Designing an antibody against PevD1

The target is the effector protein PevD1 from Verticillium dahliae: APASPGSTGAPPDPNMYENIDIADFNVRKGEDGTIKYVNFKLSGDDADGLLCEAQNPGLPSNVITCGESKYRFALSSGKQYEFALSLYHELGLAVGFYGTGEIFTHCRAGGLGDFICQQQNPTTIVIDSLPDAPAEA

The starting binder is an antibody Fv, with heavy-chain and light-chain variable domains: VH: QVQLVQSGAEVKKPGASVKVSCKASGYGFNVEFINWMRQAPGQGLEWMGWIFTMTGTPKYADKFQGRVTFTLDTSISTAYMELSRLRSDDTAVYYCARTEKELGHALAYWGQGTLVTVSS VL: DVVMTQSPLSLPVTLGQPASISCRSSQSLVYGKSDNLLHWYLQKPGQSPQLLIYKASNRFSGVPDRFSGSGSGTDFTLKISRVEAEDVGVYYCMQSLQTPFTFGQGTKLEIK

Modelled complex:
């Protein structure tokens, strides 16, 4: 996958990206559409099945750290699908990968007026360099 | 729909500081870069730098290094630009704008601009 | 820093006629295999700039199809097939390959 623009204008390094596998993404929303809970499992270069979650995150959410890791996410509405995830993997000072992908979900009644929206397909989000980030030596 | 709304015009004396706000609404505050540009009267656009909303990490154009500070208040989806030690040639309209990664970091959404006038 | 040079700087045009604006960069703007990180903006009188064309040739949402962009590497062109009164303003090219992001000097399009 192509990486973000680099600081020197050098050709993209094929190793300047990370595939993030998203599994078990689900959202609970209330009768009024308020997002009550989001959670999913994240797997990438430095994580395998890492739990990412937030209570009452909002839509769009603030930035949320996954556990005590270097992975962060934000929840938003998608252009095609209802939900999108934005991801950031901090690799060092001013060095990291970021990207956004949409998650295809199906929603059904979850009791007490809530809806549960669950991921339907395996989803990989490619994240890559910040603009002008130095290439890894 | 993404909108960026900036704070109102400012009149300052040389040597003072100014702080301009840029509030985002709709989608997209949380994983992009808020860029700051300025435009002196009758002149072209000049990039001052950006701040990455996921980390609060700024990057400044060399010309402004040491005089400008970018900050965020993510709880209200607002970015700030503070320019210190103002002089008369800092008189300009200051813009915030958000890049879109999928558009090759084109500046897709712009604030309405904030006129800062520096006069004795 | 990447220097962006526009020509012409002033462009008077008769309504309904085509217009063409050139932008040249001091280094190649190619990223990856084929992306040219060159973008075009229009600043209408009294307004903020607005994105017209991204990555050399792609029209942004809501931009009329009379606007088109072309070019690669270091030489780029914005064309307007039939100029309308609402097209008046200053056109800027900008590169986003590396910081600082840099703009051309601007081309003022006027109806004569």
């Amino acid at each position: 996958a192509p990486a973000s623009p680099g600081s020197t204008g050098a050709p993209p390094d094929p190793n300047m990206y990370e595939n993030i596998d998203i599994a078990d993404f689900n959202v609970r929303k209330g009768e009024d559409g308020t997002i009550k809970y989001v959670n999913f499992k994240l797997s990438g270069d430095d994580a395998d099945g890492l739990l990412c979650e937030a209570q009452n995150p909002g839509l769009p959410s603030n930035v949320i750290t996954c556990g005590e890791s270097k992975y962060r996410f934000a929840l938003s509405s998608g252009k095609q699908y209802e939900f999108a995830l934005s991801l950031y993997h901090e690799l060092g000072l001013a060095v990291g990968f970021y990207g956004t992908g949409e998650i295809f979900t199906h929603c059904r009644a979850g009791g007490l007026g809530d809806f549960i929206c669950q991921q339907q397909n395996p989803t990989t989000i490619v994240i890559d360099s910040l603009p002008d980030a130095p290439a890894e030596a | 729909q993404v909108q960026l709304v900036q704070s109102g015009a400012e009149v300052k004396k040389p040597g003072a500081s100014v702080k301009v706000s840029c509030k985002a609404s709709g989608y997209g505050f949380n994983v992009e870069f808020i860029n700051w540009m300025r435009q002196a009267p009758g002149q072209g656009l000049e990039w001052m730098g950006w701040i990455f909303t996921m980390t609060g990490t700024p990057k400044y154009a060399d010309k402004f290094q040491g005089r400008v500070t970018f900050t965020l208040d993510t709880s209200i989806s607002t970015a700030y630009m503070e320019l210190s030690r103002l002089r008369s040639d800092d008189t300009a309209v200051y813009y915030c704008a958000r890049t879109e990664k999928e558009l090759g970091h084109a500046l897709a959404y712009w604030g309405q601009g904030t006129l800062v006038t520096v006069s004795s | 820093d990447v220097v962006m040079t526009q020509s012409p700087l002033s462009l008077p045009v008769t309504l309904g006629q085509p217009a063409s604006i050139s932008c040249r960069s001091s280094q190649s703007l190619v990223y990856g295999k084929s992306d040219n990180l060159l973008h075009w903006y229009l600043q209408k009188p009294g307004q903020s700039p607005q994105l017209l064309i991204y990555k050399a040739s792609n029209r942004f949402s809501g931009v009329p199809d009379r606007f088109s962009g072309s070019g690669s590497g270091t030489d780029f062109t914005l064309k307007i097939s039939r100029v309308e009164a609402e097209d008046v303003g200053v056109y800027y090219c900008m590169q986003s390959l590396q910081t600082p992001f840099t703009f051309g000097q601007g081309t003022k399009l006027e109806i004569k």

Numbering is sequential along each chain rather than following an antibody scheme. All structures and binding effects here are computed, and none is measured.

The site combines strands with neighbouring loops. Heavy-chain F33, F52, M54 and T55 cover a largely hydrophobic patch formed by target V63, Y88, Y98, L130 and P131. Heavy-chain K101 and K59 pair with target D128 and D132, respectively, while light-chain Y31 lies against the target's N-terminal loop. Each round edits the best design so far, called the incumbent, and is judged against it.

In round 1, heavy-chain M54F+K101H+L107F with light-chain T99A is expected to lower affinity greatly. Histidine is shorter than lysine and usually neutral, so it may replace the salt bridge to target D128 poorly, and alanine lacks the hydroxyl that bonds to target D132. No reliable pose emerges to test either idea, and the starting design stays.

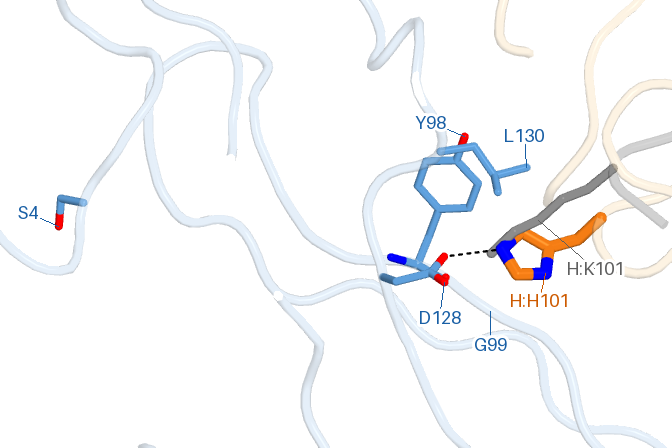
Heavy-chain K101H near target Y98 and D128, with the old side chain gray, the new one orange and target residues blue. Each close-up shows one of several predicted models, with close polar atoms joined by dashes; the text counts only contacts that most of the models share.

With heavy-chain M54L+K101R and light-chain Y31M+L97T in round 2, the binder is expected to bind far less tightly. Arginine keeps the charge facing target D128 but changes its shape, while methionine replaces the ring resting on target S4, P5 and P12. The new pose is uncertain, and no single edit can be blamed.

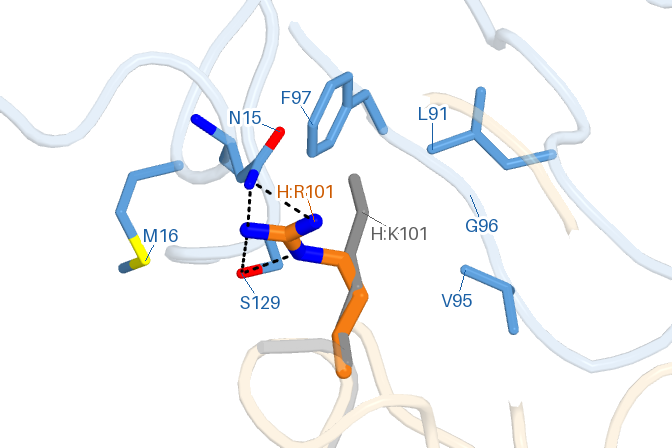
Heavy-chain K101R with target M16, F97 and S129, the old binder overlaid on the new pose.

What heavy-chain H105I does in round 3, basically, is leave predicted binding about as it was. In CDR-H3, histidine touches target P5 and P131, whereas isoleucine meets target L130. This looks like an even trade of nonpolar packing, and the edit is not kept.

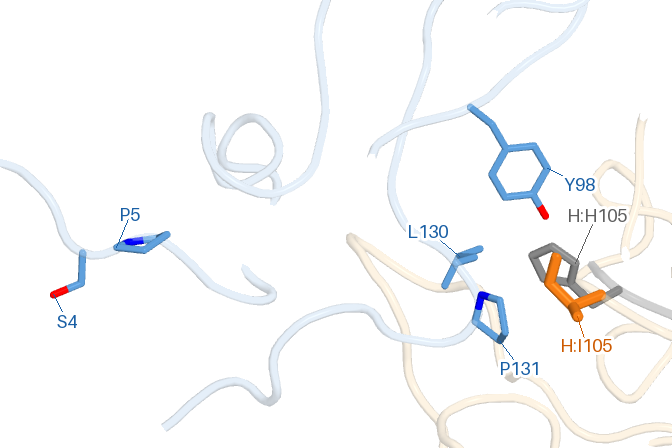
Heavy-chain H105I near target P5, L130 and P131.

In round 4, predicted engagement of the target by the heavy-chain Y27V+V31S+W50M+M54Q variant wanes sharply. The edits shrink the side chain against target S77 and put polar groups where valine meets target S86 and methionine meets target V63 and Y88. Lost hydrophobic packing is plausible, though the variant cannot be placed reliably.

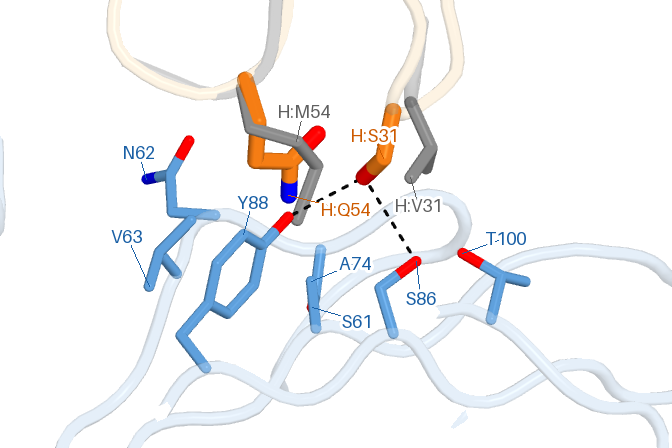
Heavy-chain M54Q+V31S with target V63, S86 and Y88, the old binder overlaid on the new pose.

For round 5, my expectation is that heavy-chain F33H leaves binding roughly unchanged. This CDR-H1 phenylalanine covers target Y98, L130 and P131; histidine keeps only Y98, but adds a hydrogen bond to it. As the pose shifts, heavy-chain W50 replaces light-chain T99 in bonding to target D132. Gains and losses seem to cancel, and the incumbent stays.

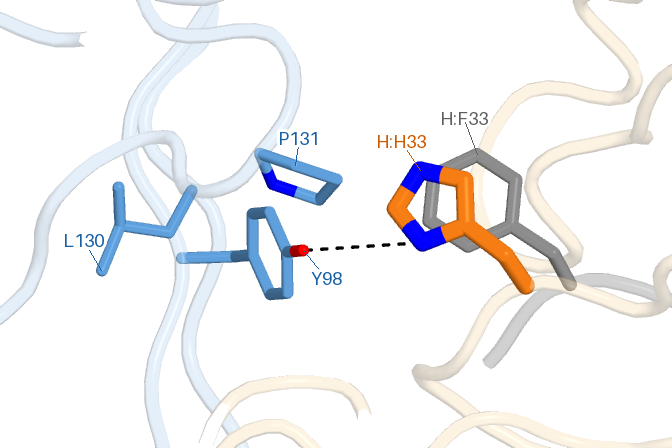
Heavy-chain F33H beside target Y98, L130 and P131.

In round 6, heavy-chain E102Y with light-chain K33W is expected to lower affinity greatly. The CDR-H3 glutamate only grazes target T100, and the CDR-L1 lysine has no lasting partner. With little to lose and no dependable new pose, the contacts do not explain the drop.

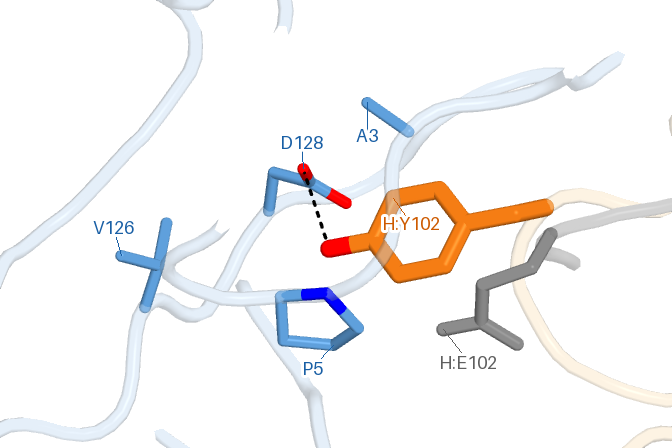
Heavy-chain E102Y with target P5, V126 and D128, the old binder overlaid on the new pose.

With heavy-chain T55L+E102Y in round 7, the binder is expected to bind less tightly. Leucine keeps threonine's contact with target Y88, and tyrosine adds hydrogen bonds to the backbone of target T100 and V126. The pose also moves, taking heavy-chain V31 from target S86 to T100. The cause of the loss is unclear, but new hydrogen bonds evidently do not guarantee a better design.

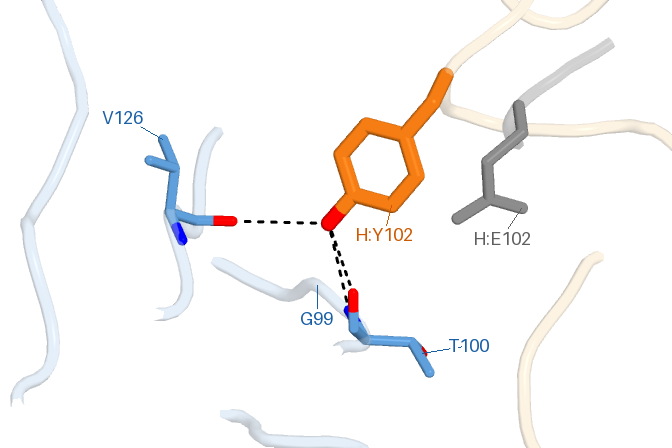
Heavy-chain E102Y beside target G99, T100 and V126.

In round 8, what heavy-chain N30Q+K101Y+H105T with light-chain S96Y does is sharply reduce predicted binding. The set removes the charge paired with target D128 and the ring touching target P5 and P131, and lengthens the amide bonded to the backbone of target S61. Any of these could matter, and the pose is unresolved.

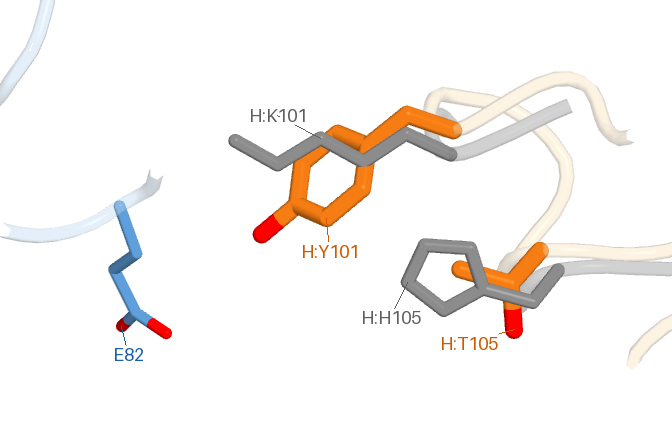
Heavy-chain K101Y+H105T with target E82, the old binder overlaid on the new pose.

In round 9, modelled engagement by the variant carrying heavy-chain V31T+M54T+H105W and light-chain T99H falls steeply. Threonine may be too short to cover target V63 and Y88 as methionine does, and the larger rings may crowd target P131 and D132. Without a trustworthy pose, these remain conjectures.

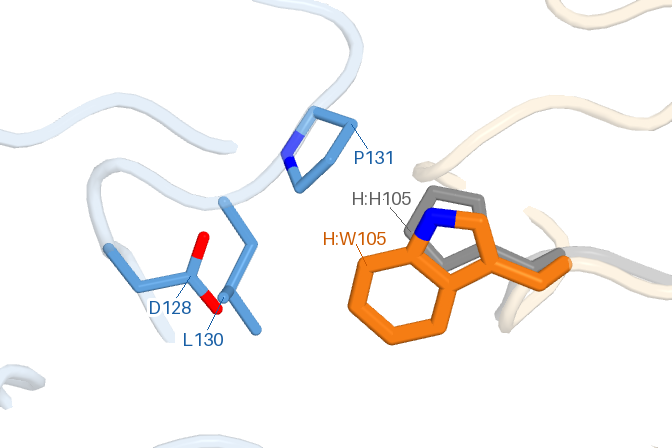
Heavy-chain H105W with target D128, L130 and P131, the old binder overlaid on the new pose.

For round 10, the prediction is that heavy-chain T99I weakens binding. This threonine at the base of CDR-H3 makes no stable contact with the target, and the variant has no reliable pose, so contacts offer no explanation. A bulkier side chain might disturb the loop's shape.

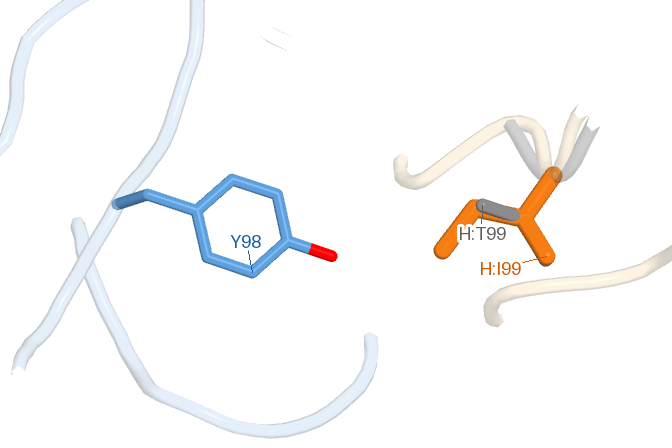
Heavy-chain T99I with target Y98, the old binder overlaid on the new pose.

In round 11, heavy-chain M54F+T55L+K101H with light-chain T99A is expected to lower affinity greatly. As in round 1, the partners of target Y88, D128 and D132 change together and the pose becomes uncertain. Suspicion falls on the shared edits, without singling one out.

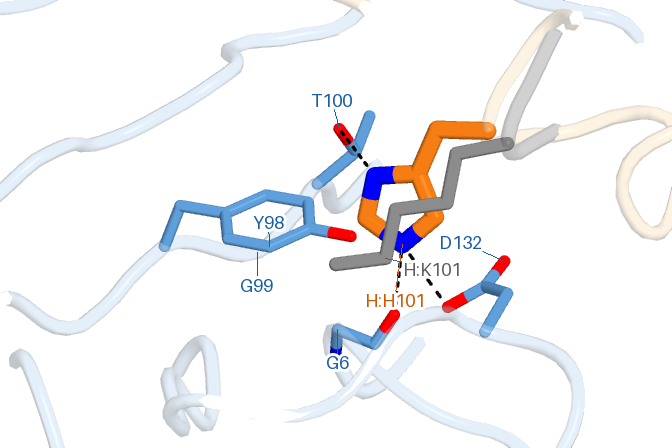
Heavy-chain K101H with target Y98, T100 and D132, the old binder overlaid on the new pose.

With heavy-chain M54F alone in round 12, the binder is expected to bind about as tightly. The new CDR-H2 ring retains target V63 and Y88 and reaches S86 and L87, while its backbone bonds to target R72. In the shifted pose, however, heavy-chain N30 and V31 let go of target S61 and S86. A large hydrophobe seems acceptable here, but the starting design remains the incumbent.

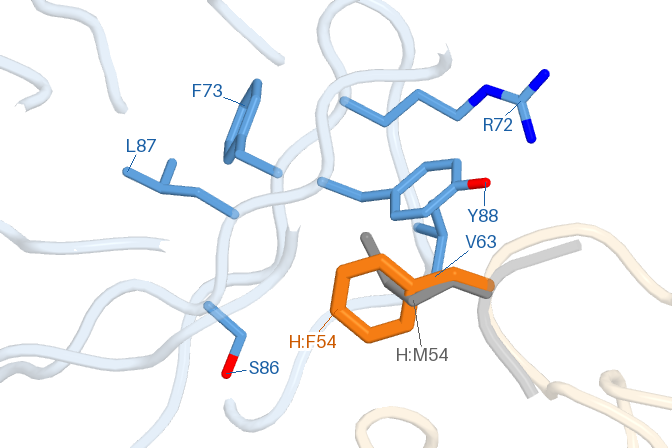
Heavy-chain M54F among target V63, R72, S86, L87 and Y88.

What light-chain Y31D does in round 13 is boost predicted binding. Tyrosine's packing against target S4, P5 and P12 disappears, and aspartate finds no steady partner. Instead the pose shifts, and nearby light-chain K33 forms a salt bridge with target D128. The benefit is probably indirect: removing the ring may let the binder settle differently. This variant becomes the incumbent.

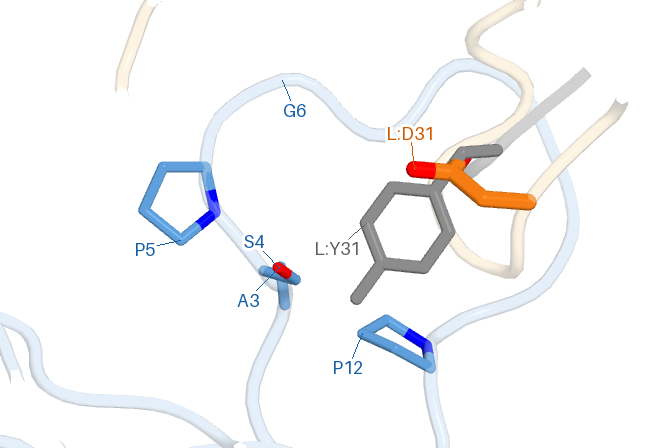
Light-chain Y31D near target S4, P5 and P12.

In round 14, predicted engagement by the heavy-chain W50K+M54Q variant wanes sharply. In the incumbent, this tryptophan rests on target P131, and the methionine spans target V63, F73, S86, L87 and Y88. A charge and an amide probably suit these mostly nonpolar surfaces poorly, though the new pose is uncertain.

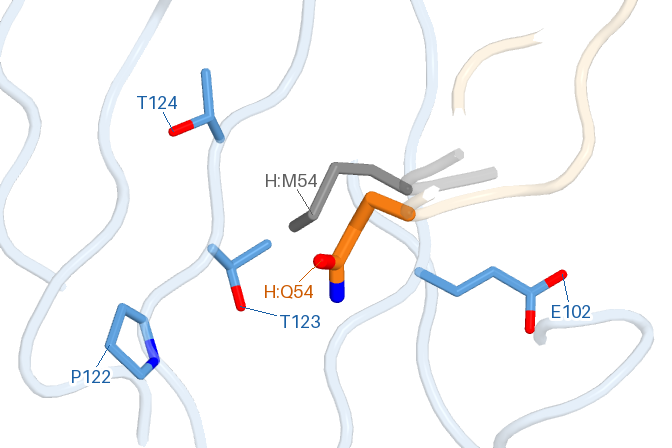
Heavy-chain M54Q with target P122, T123 and T124, the old binder overlaid on the new pose.

For round 15, my expectation is that heavy-chain K101H weakens binding. Histidine preserves both the packing and the backbone hydrogen bond at target Y98, but the salt bridge to target D128 becomes a hydrogen bond and the pose moves. Because this edit is isolated, it suggests that lysine's reach and charge matter. The lysine stays.

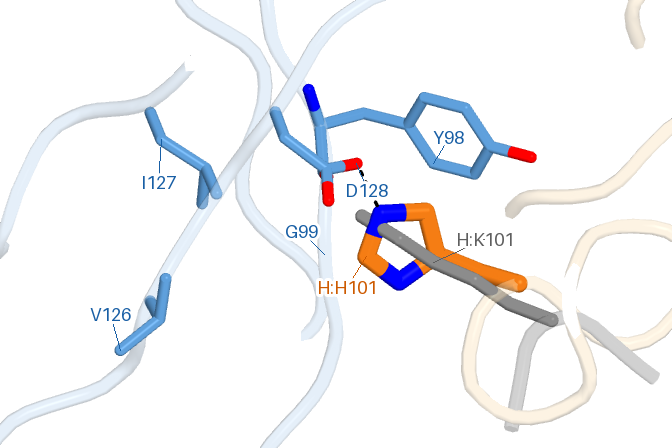
Heavy-chain K101H beside target Y98, G99 and D128.

In round 16, heavy-chain E102Y with light-chain K33W is expected to raise affinity. Where glutamate has no steady contact, tyrosine lies on target T100 and bonds to its backbone. Tryptophan trades lysine's salt bridge with target D128 for a hydrogen bond and spreads over target P12, Y17 and V126. Both edits are carried forward.

Notice that this is the pair from round 6, and the only difference in background is light-chain Y31D. Since the old light-chain tyrosine and the new tryptophan both touch target P12, removing one ring may make room for the other.

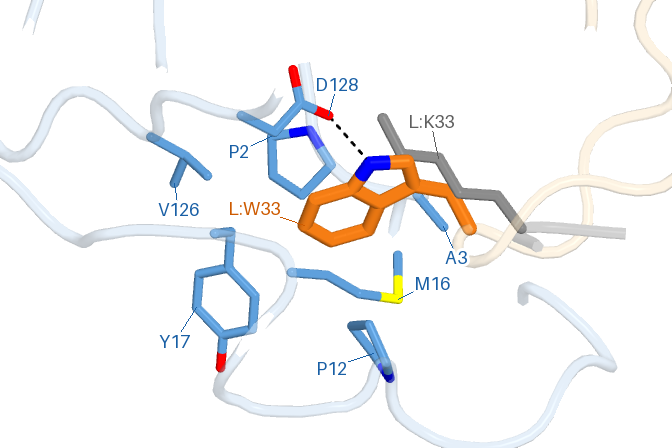
Light-chain K33W among target P12, Y17, V126 and D128.

With heavy-chain V31A+K59R in round 17, the binder is expected to bind about as tightly. Alanine only brushes target S86, where valine packs, and arginine touches target A133 instead of pairing with D132. New contacts elsewhere, including a hydrogen bond from heavy-chain Y109 to target K79, may compensate. The incumbent stays.

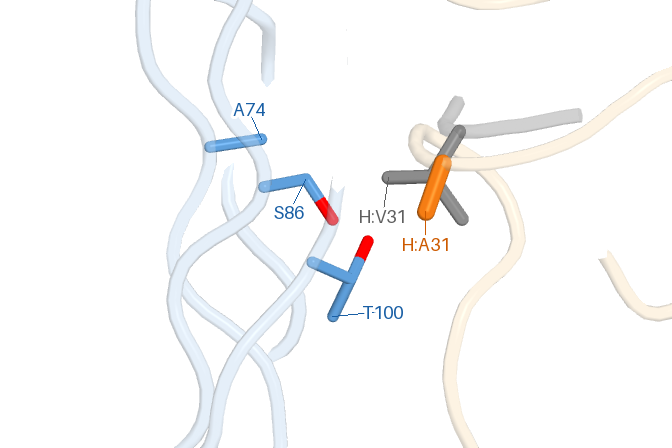
Heavy-chain V31A near target A74, S86 and T100.

What heavy-chain N30T+F33L+T55L+K59R does in round 18 is boost predicted binding. On the heavy chain, T30 loses the hydrogen bond to the backbone of target S61, and L33 keeps target P131 while giving up Y98 and L130. Heavy-chain L55 still meets target Y88, and heavy-chain R59 maintains the salt bridge to target D132.

The gains appear elsewhere: heavy-chain M54 reaches target F73, and heavy-chain Y102 bonds to the backbone of target V126. The set may improve the overall fit, but no individual edit can take the credit. All four join the incumbent.

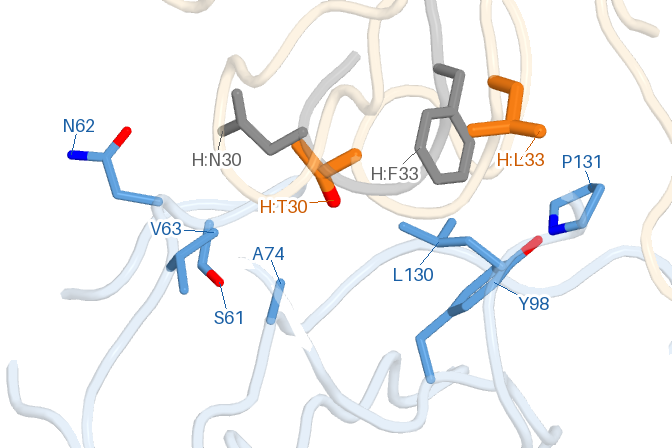
Heavy-chain F33L+N30T with target S61, Y98, L130 and P131.

In round 19, modelled engagement by the variant carrying heavy-chain G28A+H105F and light-chain G32R+W33K falls steeply. Tryptophan covers target S4, P5, P12, Y17 and V126, whereas lysine merely grazes target D128. Phenylalanine keeps target P131 but cannot make histidine's hydrogen bond to target Y98. Arginine gains a salt bridge to target D128 and alanine meets target P60, yet in the shifted pose these apparently fail to repay the losses. The edits are dropped.

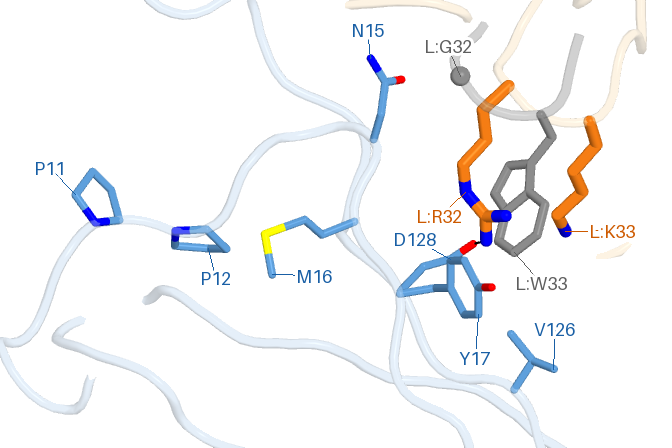
Light-chain W33K+G32R near target P12, Y17, V126 and D128.

The best design is therefore the one from round 18, with heavy-chain N30T+F33L+T55L+K59R+E102Y and light-chain Y31D+K33W. It is predicted to bind far better than the start, through a confidently modelled interface.

Its sequence is: VH: QVQLVQSGAEVKKPGASVKVSCKASGYGFTVELINWMRQAPGQGLEWMGWIFTMLGTPRYADKFQGRVTFTLDTSISTAYMELSRLRSDDTAVYYCARTEKYLGHALAYWGQGTLVTVSS VL: DVVMTQSPLSLPVTLGQPASISCRSSQSLVDGWSDNLLHWYLQKPGQSPQLLIYKASNRFSGVPDRFSGSGSGTDFTLKISRVEAEDVGVYYCMQSLQTPFTFGQGTKLEIK

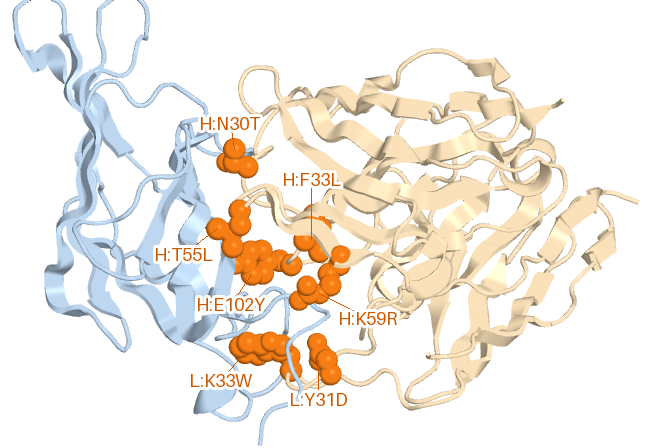
The whole final complex, with the target pale blue, the binder pale orange and side chains that differ from the start as orange spheres.

What does PevD1 want from a binder? The predictions favor a hydrophobic CDR-H2, with heavy-chain W50, F52, M54 and L55 covering the surface around target V63, Y88, Y98 and L130. Heavy-chain position 54 accepts methionine or phenylalanine. Polar replacements there appear only in much poorer designs, though always alongside other edits.

They also favor positive partners for the target's aspartates: lysine at heavy-chain 101 for D128, and lysine or arginine at heavy-chain 59 for D132. Tyrosine at heavy-chain 102 reaches the target backbone at T100 and V126, while tryptophan at light-chain 33 spans the target's N-terminal region and V126. That aromatic pair is favored with aspartate at light-chain 31, and disfavored with tyrosine there.

On this evidence, avoid replacing heavy-chain K101, putting isoleucine at heavy-chain 99, making the hydrophobic patch polar, or giving up light-chain W33 for charged contacts. Above all, judge each edit in its background, because the same change can lower predicted affinity in one design and raise it in another.